The target is a DUF6455 domain-containing protein from Rhodobacterales.

Target sequence: MGIFSKVFNSSDLVSGMARRLGADIASDLLENPDMNATNMRSLVIRCAACRDQEGCAALQQGRAHLDHAPDYCMNKDYLEHLARG

Starting nanobody sequence: EVQLVESGGGLVQPGGSLTLSCAASGFTFSIFSMAWYRQAPGKKRELVAGILFFEITNYADSVKGRFTISRDNAKNSVYLQMNSLRAEDTAVYYCAAGLTLTIRNESEFNYWGQGTLVTVSS

Folding the sequences together gives this model.
């Protein structure tokens, strides 16, 4: 699977993981628009480097809520920190 | 007050072209993802094209290669260039805006325009 198709999947996967962790992307963007828009772009790019996007998609389909992102998630620390506030 | 106002719709022959515009006001346009949806009579509303606030685009398969979405943050506007139009492109086209990283889920879009009619007919 090429890097190009991983980039197309990344925005959906980041959004889905954020929802399951309780990380509020919309509030984050409103709080600091310029910086957090840049941060959100970086999340999508980092997710494209993920080694297991298929496993992430399957985990999300099986769970409506997650306490933690999987250890392989390139965005684990950022998303979990955003979820805690 | 948030407003999305579409324009550019009309009657066009098959194979023709139109450019739709959507002028936005009442929010910080640069952090909103934007999309065009369309609804033909008797059908459910469907995604046509979307553009994330950092300009990654996505298209419905039926319009890939014919339609191009773009945005101009200085003018608070999003555009849909429609080329090689077909009868099945006839629909009301809606502009939508949301604070989201995905354009595939209609429920992520909180603001909607009133629509502009595109008719592709001989």
């Amino acid at each position: 699977m090429g890097i190009f198709s991983k980039v197309f999947n990344s925005s959906d996967l980041v959004s889905g993981m954020a929802r399951r962790l309780g990380a509020d992307i919309a509030s984050d963007l409103l709080e600091n628009p310029d910086m957090n828009a840049t941060n959100m772009r970086s999340l999508v790019i980092r997710c494209a480097a993920c080694r297991d996007q298929e496993g992430c998609a399957a985990l999300q389909q099986g769970r409506a809520h997650l306490d933690h992102a999987p250890d392989y998630c390139m965005n684990k620390d950022y998303l979990e920190h955003l979820a805690r506030g | 007050e948030v407003q999305l106002v579409e324009s550019g719709g009309g009657l066009v022959q098959p194979g023709g072209s139109l450019t739709l515009s959507c002028a936005a006001s009442g929010f910080t346009f640069s952090i909103f993802s934007m999309a065009w949806y369309r609804q033909a009579p008797g059908k459910k509303r469907e995604l046509v094209a979307g553009i994330l606030f950092f300009e990654i685009t996505n298209y419905a398969d039926s319009v890939k290669g014919r339609f191009t979405i773009s945005r101009d943050n200085a003018k608070n506007s999003v555009y849909l260039q429609m080329n090689s139009l077909r009868a099945e492109d006839t629909a009301v086209y809606y502009c939508a805006a949301g604070l989201t990283l995905t354009i595939r889920n209609e429920s992520e879009f909180n603001y909607w325009g009133q629509g502009t009619l595109v008719t592709v007919s001989s």

All structures and binding outcomes described here are computed predictions, and none comes from a laboratory measurement.

The first step, F54D in the binder's CDR2, lowers predicted affinity. A large aromatic side chain becomes a short acidic one, but neither design can be placed reliably on the target, so no contact explains the drop. The start remains the incumbent, the best design so far.

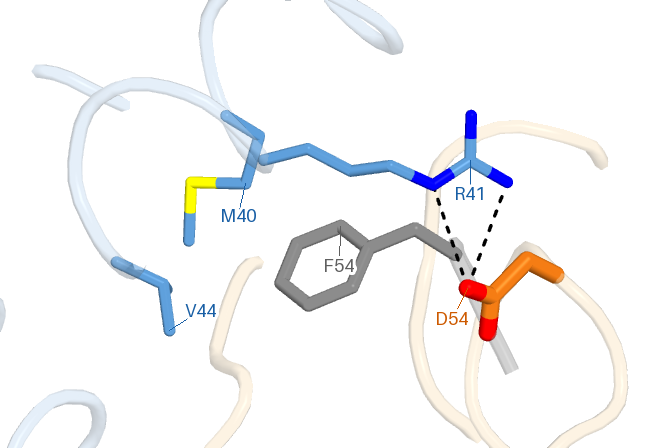
F54D near target M40, R41 and V44, with the old side chain in gray, the new one in orange and target residues in blue. Here and below, any dashes link polar atoms that lie close in one sampled model; some don't hold up in repeat predictions, and the text doesn't count them.

With I31V in CDR1, the nanobody underperforms in silico. Valine keeps the branched, nonpolar character of isoleucine with one carbon fewer. Without a dependable binding mode for either design, the role of that carbon is unclear.

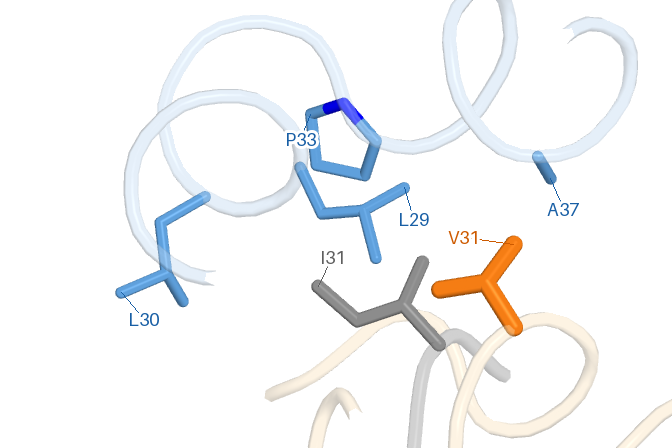
I31V beside target L29, L30, P33 and A37.

The CDR3 swap E108V leaves predicted affinity about level and is not kept. It trades a negative charge for a small hydrophobic group, and the binder's placement stays uncertain.

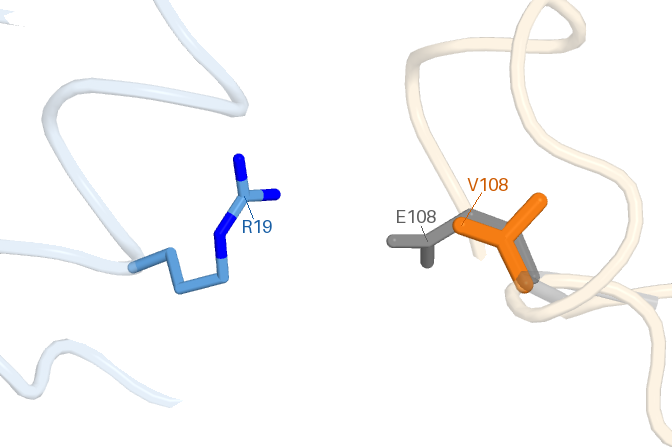
E108V shown with target R19.

F53N in CDR2 comes out behind in the prediction. A small polar amide offers much less nonpolar surface than a phenyl ring, although neither complex is defined well enough to tie the loss to a contact.

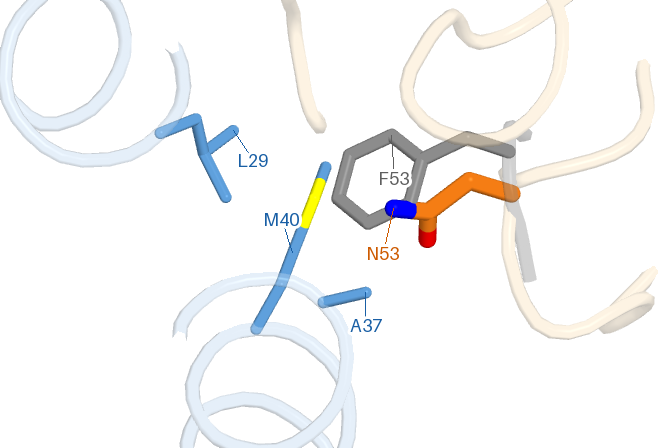
F53N near target L29, A37 and M40.

After L99F in CDR3, the modelled interaction gets weaker. The side chain stays hydrophobic but becomes larger and flatter. A poorer fit is possible, but the uncertain structures cannot confirm it.

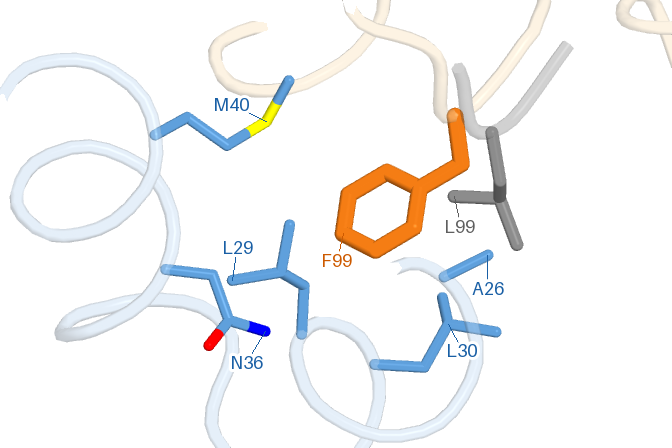
L99F among target A26, L29, L30, N36 and M40.

E108D in CDR3 outperforms the start in silico and becomes the incumbent. The nanobody now takes up a defined position, with its D108 forming a salt bridge to target R19. Glutamate carries the same charge, yet replacing it with valine makes little difference. This suggests that the charge helps only when suitably placed, as the shorter aspartate may allow.

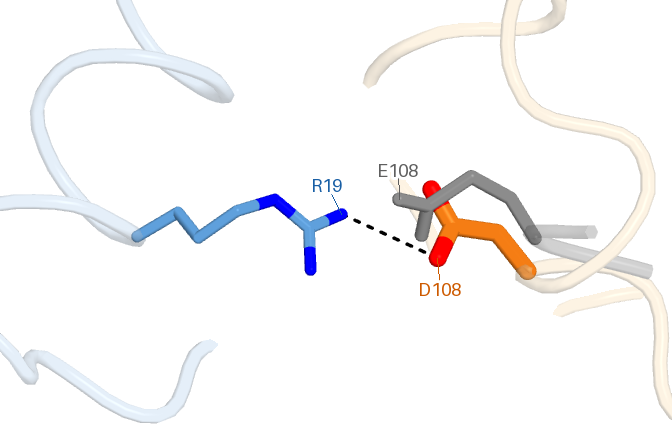
E108D next to target R19.

Adding F54Y to this incumbent makes predicted affinity fall sharply. Binder F54 rests against target R41 and V44, whereas the tyrosine variant has no reliable placement. The only addition is a hydroxyl, which may be too polar or too bulky for a surface formed by valine and, presumably, the hydrocarbon stem of arginine.

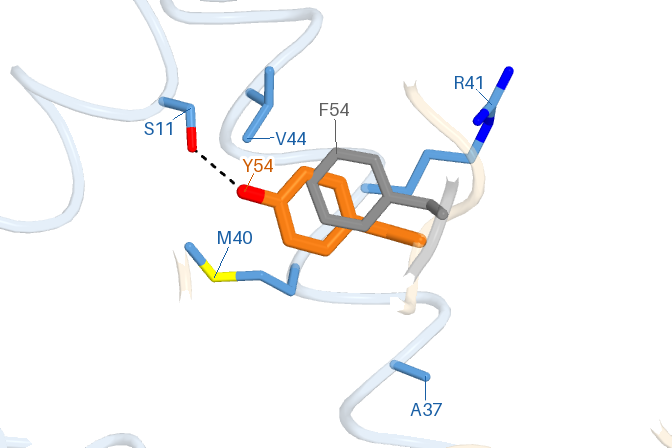
F54Y with target S11, A37, M40, R41 and V44.

The CDR1 variant I31W is expected to be a much weaker binder. In the incumbent, I31 lies against target L29 and P33; with tryptophan, the complex becomes uncertain. Since the smaller valine also loses ground in the starting design, this nonpolar patch seems to suit a side chain of about isoleucine's size.

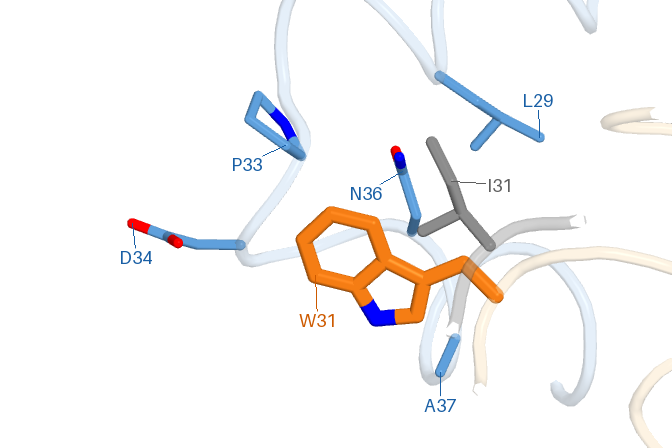
I31W alongside target L29, P33, D34, N36 and A37.

R104K in CDR3 underperforms the incumbent in silico. Both arginine and lysine sit against target D12 and form a salt bridge with it, so the contacts do not explain the difference. Arginine's flat guanidinium group may simply pair with a carboxylate better than lysine's amine does.

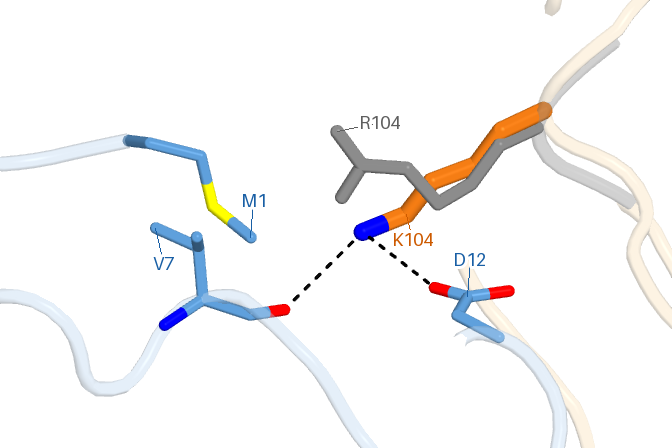
R104K near target M1, V7 and D12.

With L101Y, also in CDR3, the modelled interaction gets far weaker. Binder L101 nestles against target V14, I25 and M40 and makes a backbone hydrogen bond to target S11. The variant cannot be positioned with confidence, plausibly because a rigid ring with a polar tip fits poorly among these hydrophobic side chains.

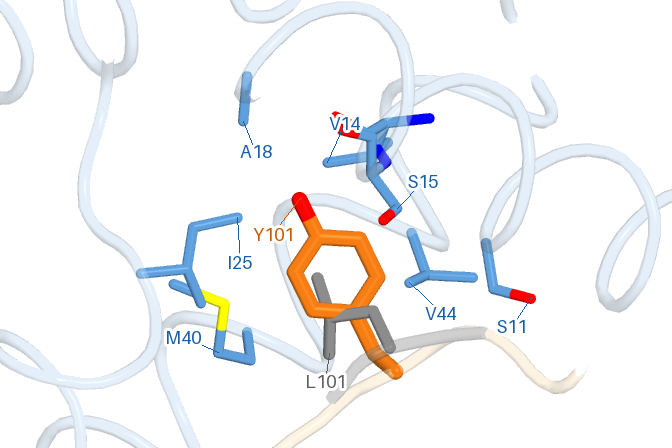
L101Y among target S11, V14, S15, A18, I25, M40 and V44.

The CDR2 step N58H comes out roughly even in the prediction, and the incumbent stays. Binder N58 only grazes target F8, and histidine makes no lasting contact with the target. So marginal a contact appears to cost little when lost.

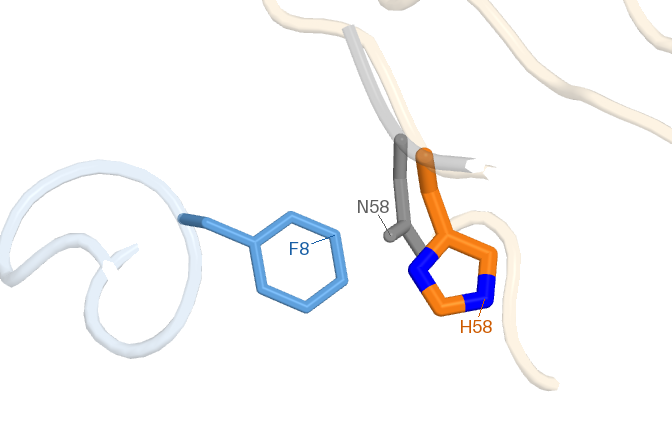
N58H beside target F8.

Predicted affinity falls steeply with F54Q. The incumbent's packing against target R41 and V44 gives way to an ill-defined complex. Glutamine joins aspartate and tyrosine in bringing a polar group to this position and faring worse, which points to polarity as a shared cause.

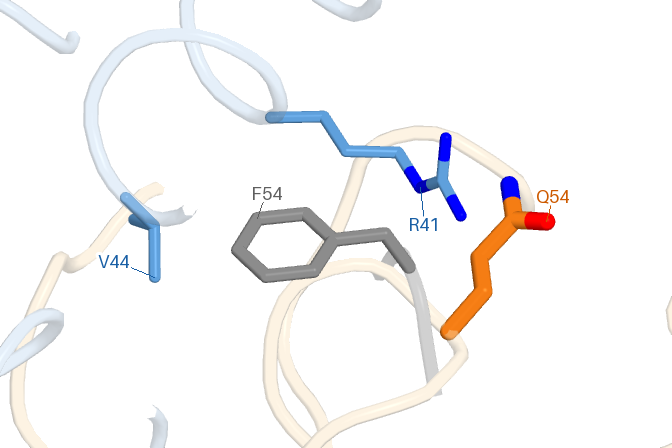
The F54Q variant superimposed on the earlier design's pose, with target R41 and V44.

N58R is expected to give a weaker binder. The arginine packs against target F8, which asparagine only brushes, but binder R104 loses its packing on target D12 and binder D108 loses its salt bridge with target R19. The long side chain may shift the nanobody, so that a local gain in CDR2 is outweighed by losses in CDR3.

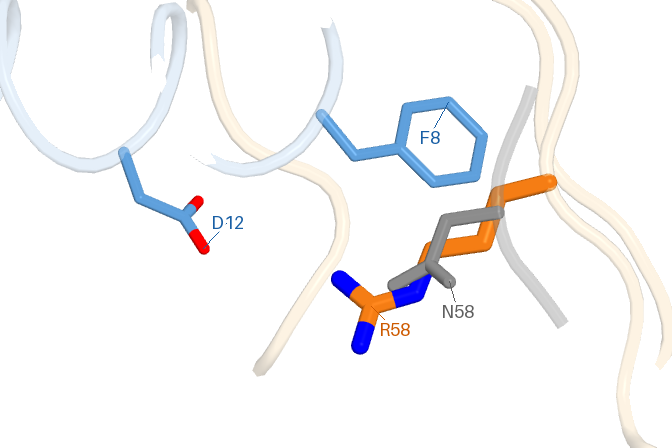
N58R with target F8 and D12.

T102V in CDR3 comes out far behind in the prediction. Binder T102 hydrogen-bonds to target D12 and lies against both D12 and S15, while the variant has no settled binding mode. Valine has nearly the same shape as threonine, with a methyl in place of the hydroxyl, so the missing hydrogen bond is the likely cause.

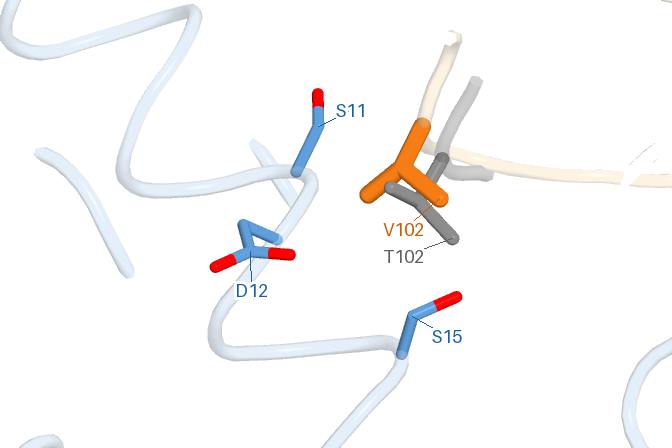
T102V near target S11, D12 and S15.

With F32Y in CDR1, predicted affinity rises, and the incumbent becomes F32Y+E108D. Binder F32 has no persistent contact with the target, whereas Y32 just reaches target L30. That light touch hardly accounts for the gain, and an indirect effect on the loop is only a possibility.

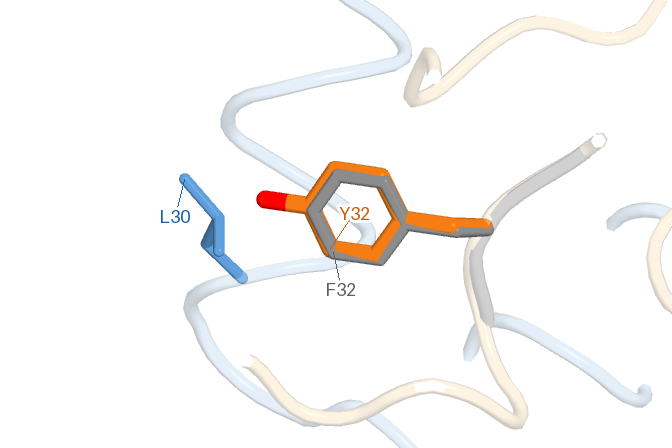
F32Y next to target L30.

L101N underperforms the new incumbent in silico by a wide margin. Here the binder's leucine packs against target I25 and M40 and retains its backbone hydrogen bond to target S11; with asparagine, the placement is unreliable. The two residues are broadly similar in shape, suggesting that the trouble lies in putting an amide among nonpolar neighbors.

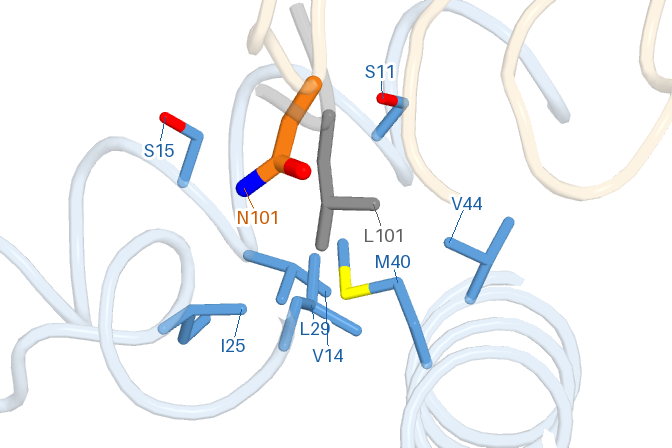
L101N among target S11, V14, S15, I25, L29, M40 and V44.

The modelled interaction gets stronger with F54I, which is carried forward. Isoleucine preserves the packing against target R41 and V44 and adds a backbone hydrogen bond to R41, although binder I56 loses its contact with target V7. Unlike the other replacements tried here, it is entirely nonpolar, and being smaller than phenylalanine it may let the backbone approach more closely.

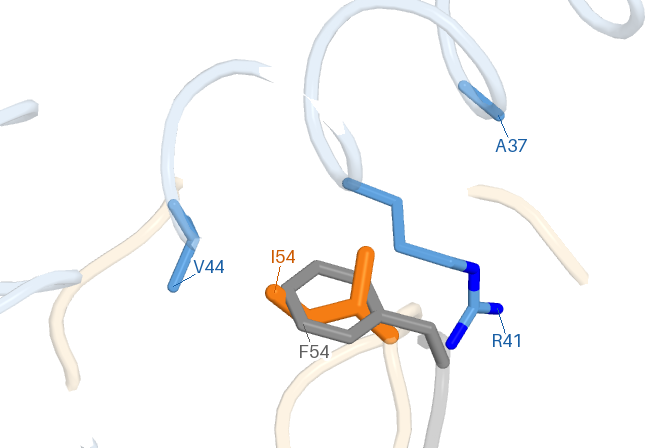
I54 replacing F54 in the binder, beside target A37, R41 and V44.

L101Q is expected to be a far weaker binder than this incumbent. Binder L101 contacts target V14, I25 and M40, with its backbone hydrogen bond to target S11, while the glutamine variant lacks a trustworthy position. As with tyrosine and asparagine, a polar group seems to be poorly tolerated in this hydrophobic site.

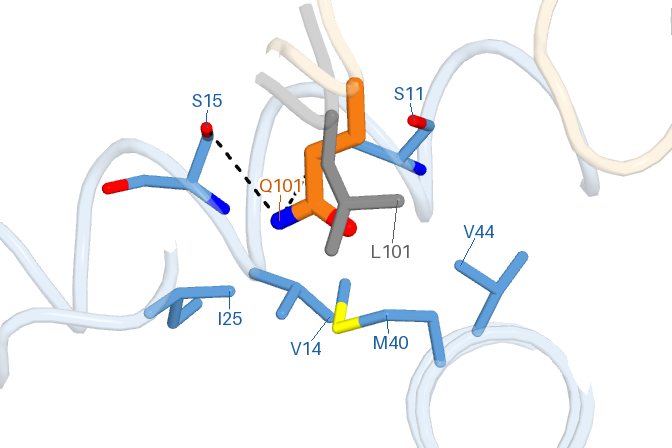
L101Q with target S11, V14, S15, I25, M40 and V44.

L52D in CDR2 brings a large fall in predicted affinity. Binder L52 only skims target S11, yet the variant no longer adopts a well-defined complex. So slight a contact does not explain the size of the loss. Leucine may support the neighboring loops, or a charge may be costly to bury here.

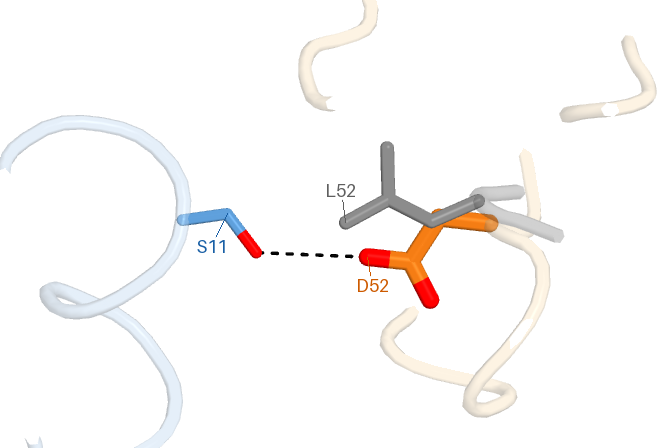
L52D near target S11.

The best design overall is F32Y+F54I+E108D. It comes out far ahead of the start in the prediction, and its interface is modelled with moderate confidence.

Final sequence: EVQLVESGGGLVQPGGSLTLSCAASGFTFSIYSMAWYRQAPGKKRELVAGILFIEITNYADSVKGRFTISRDNAKNSVYLQMNSLRAEDTAVYYCAAGLTLTIRNESDFNYWGQGTLVTVSS

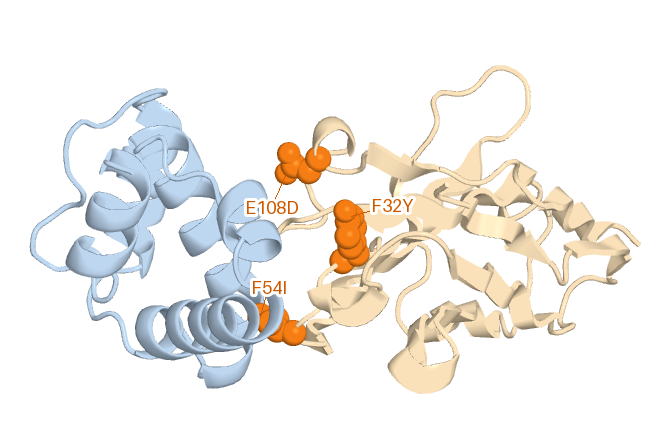
The whole final complex, with the target in pale blue, the binder in pale orange and the side chains changed by F32Y+F54I+E108D as orange spheres.

The predictions favor a binder that covers the target's helical surface with closely fitted nonpolar side chains. Binder L101 sits against target V14, I25 and M40, and binder I54 against target R41 and V44, each also making a backbone hydrogen bond. Around target L29, the binder supplies I31, F53 and L99, which also reach target P33, A37 and M40, and A26 and L30, respectively. Among the residues compared, isoleucine is preferred at 31 and 54, phenylalanine at 53, and leucine at 99 and 101.

Beside this packing, the predictions favor specific polar partners for two charged target residues. Target D12 is best served by the hydroxyl of binder T102 and the guanidinium of binder R104, and target R19 by the short acidic side chain of binder D108. Tyrosine at binder position 32 and leucine at 52 are also preferred, despite making little direct contact.

The changes to avoid in the binder, according to the predictions, are polar or charged groups at 52, 53, 54 and 101, bulky aromatics at 31 and 99, and loss of the hydroxyl at 102. Even conservative swaps such as I31V and R104K lower predicted affinity, and an added contact, as with arginine at 58, is not favored when it comes at the expense of contacts elsewhere.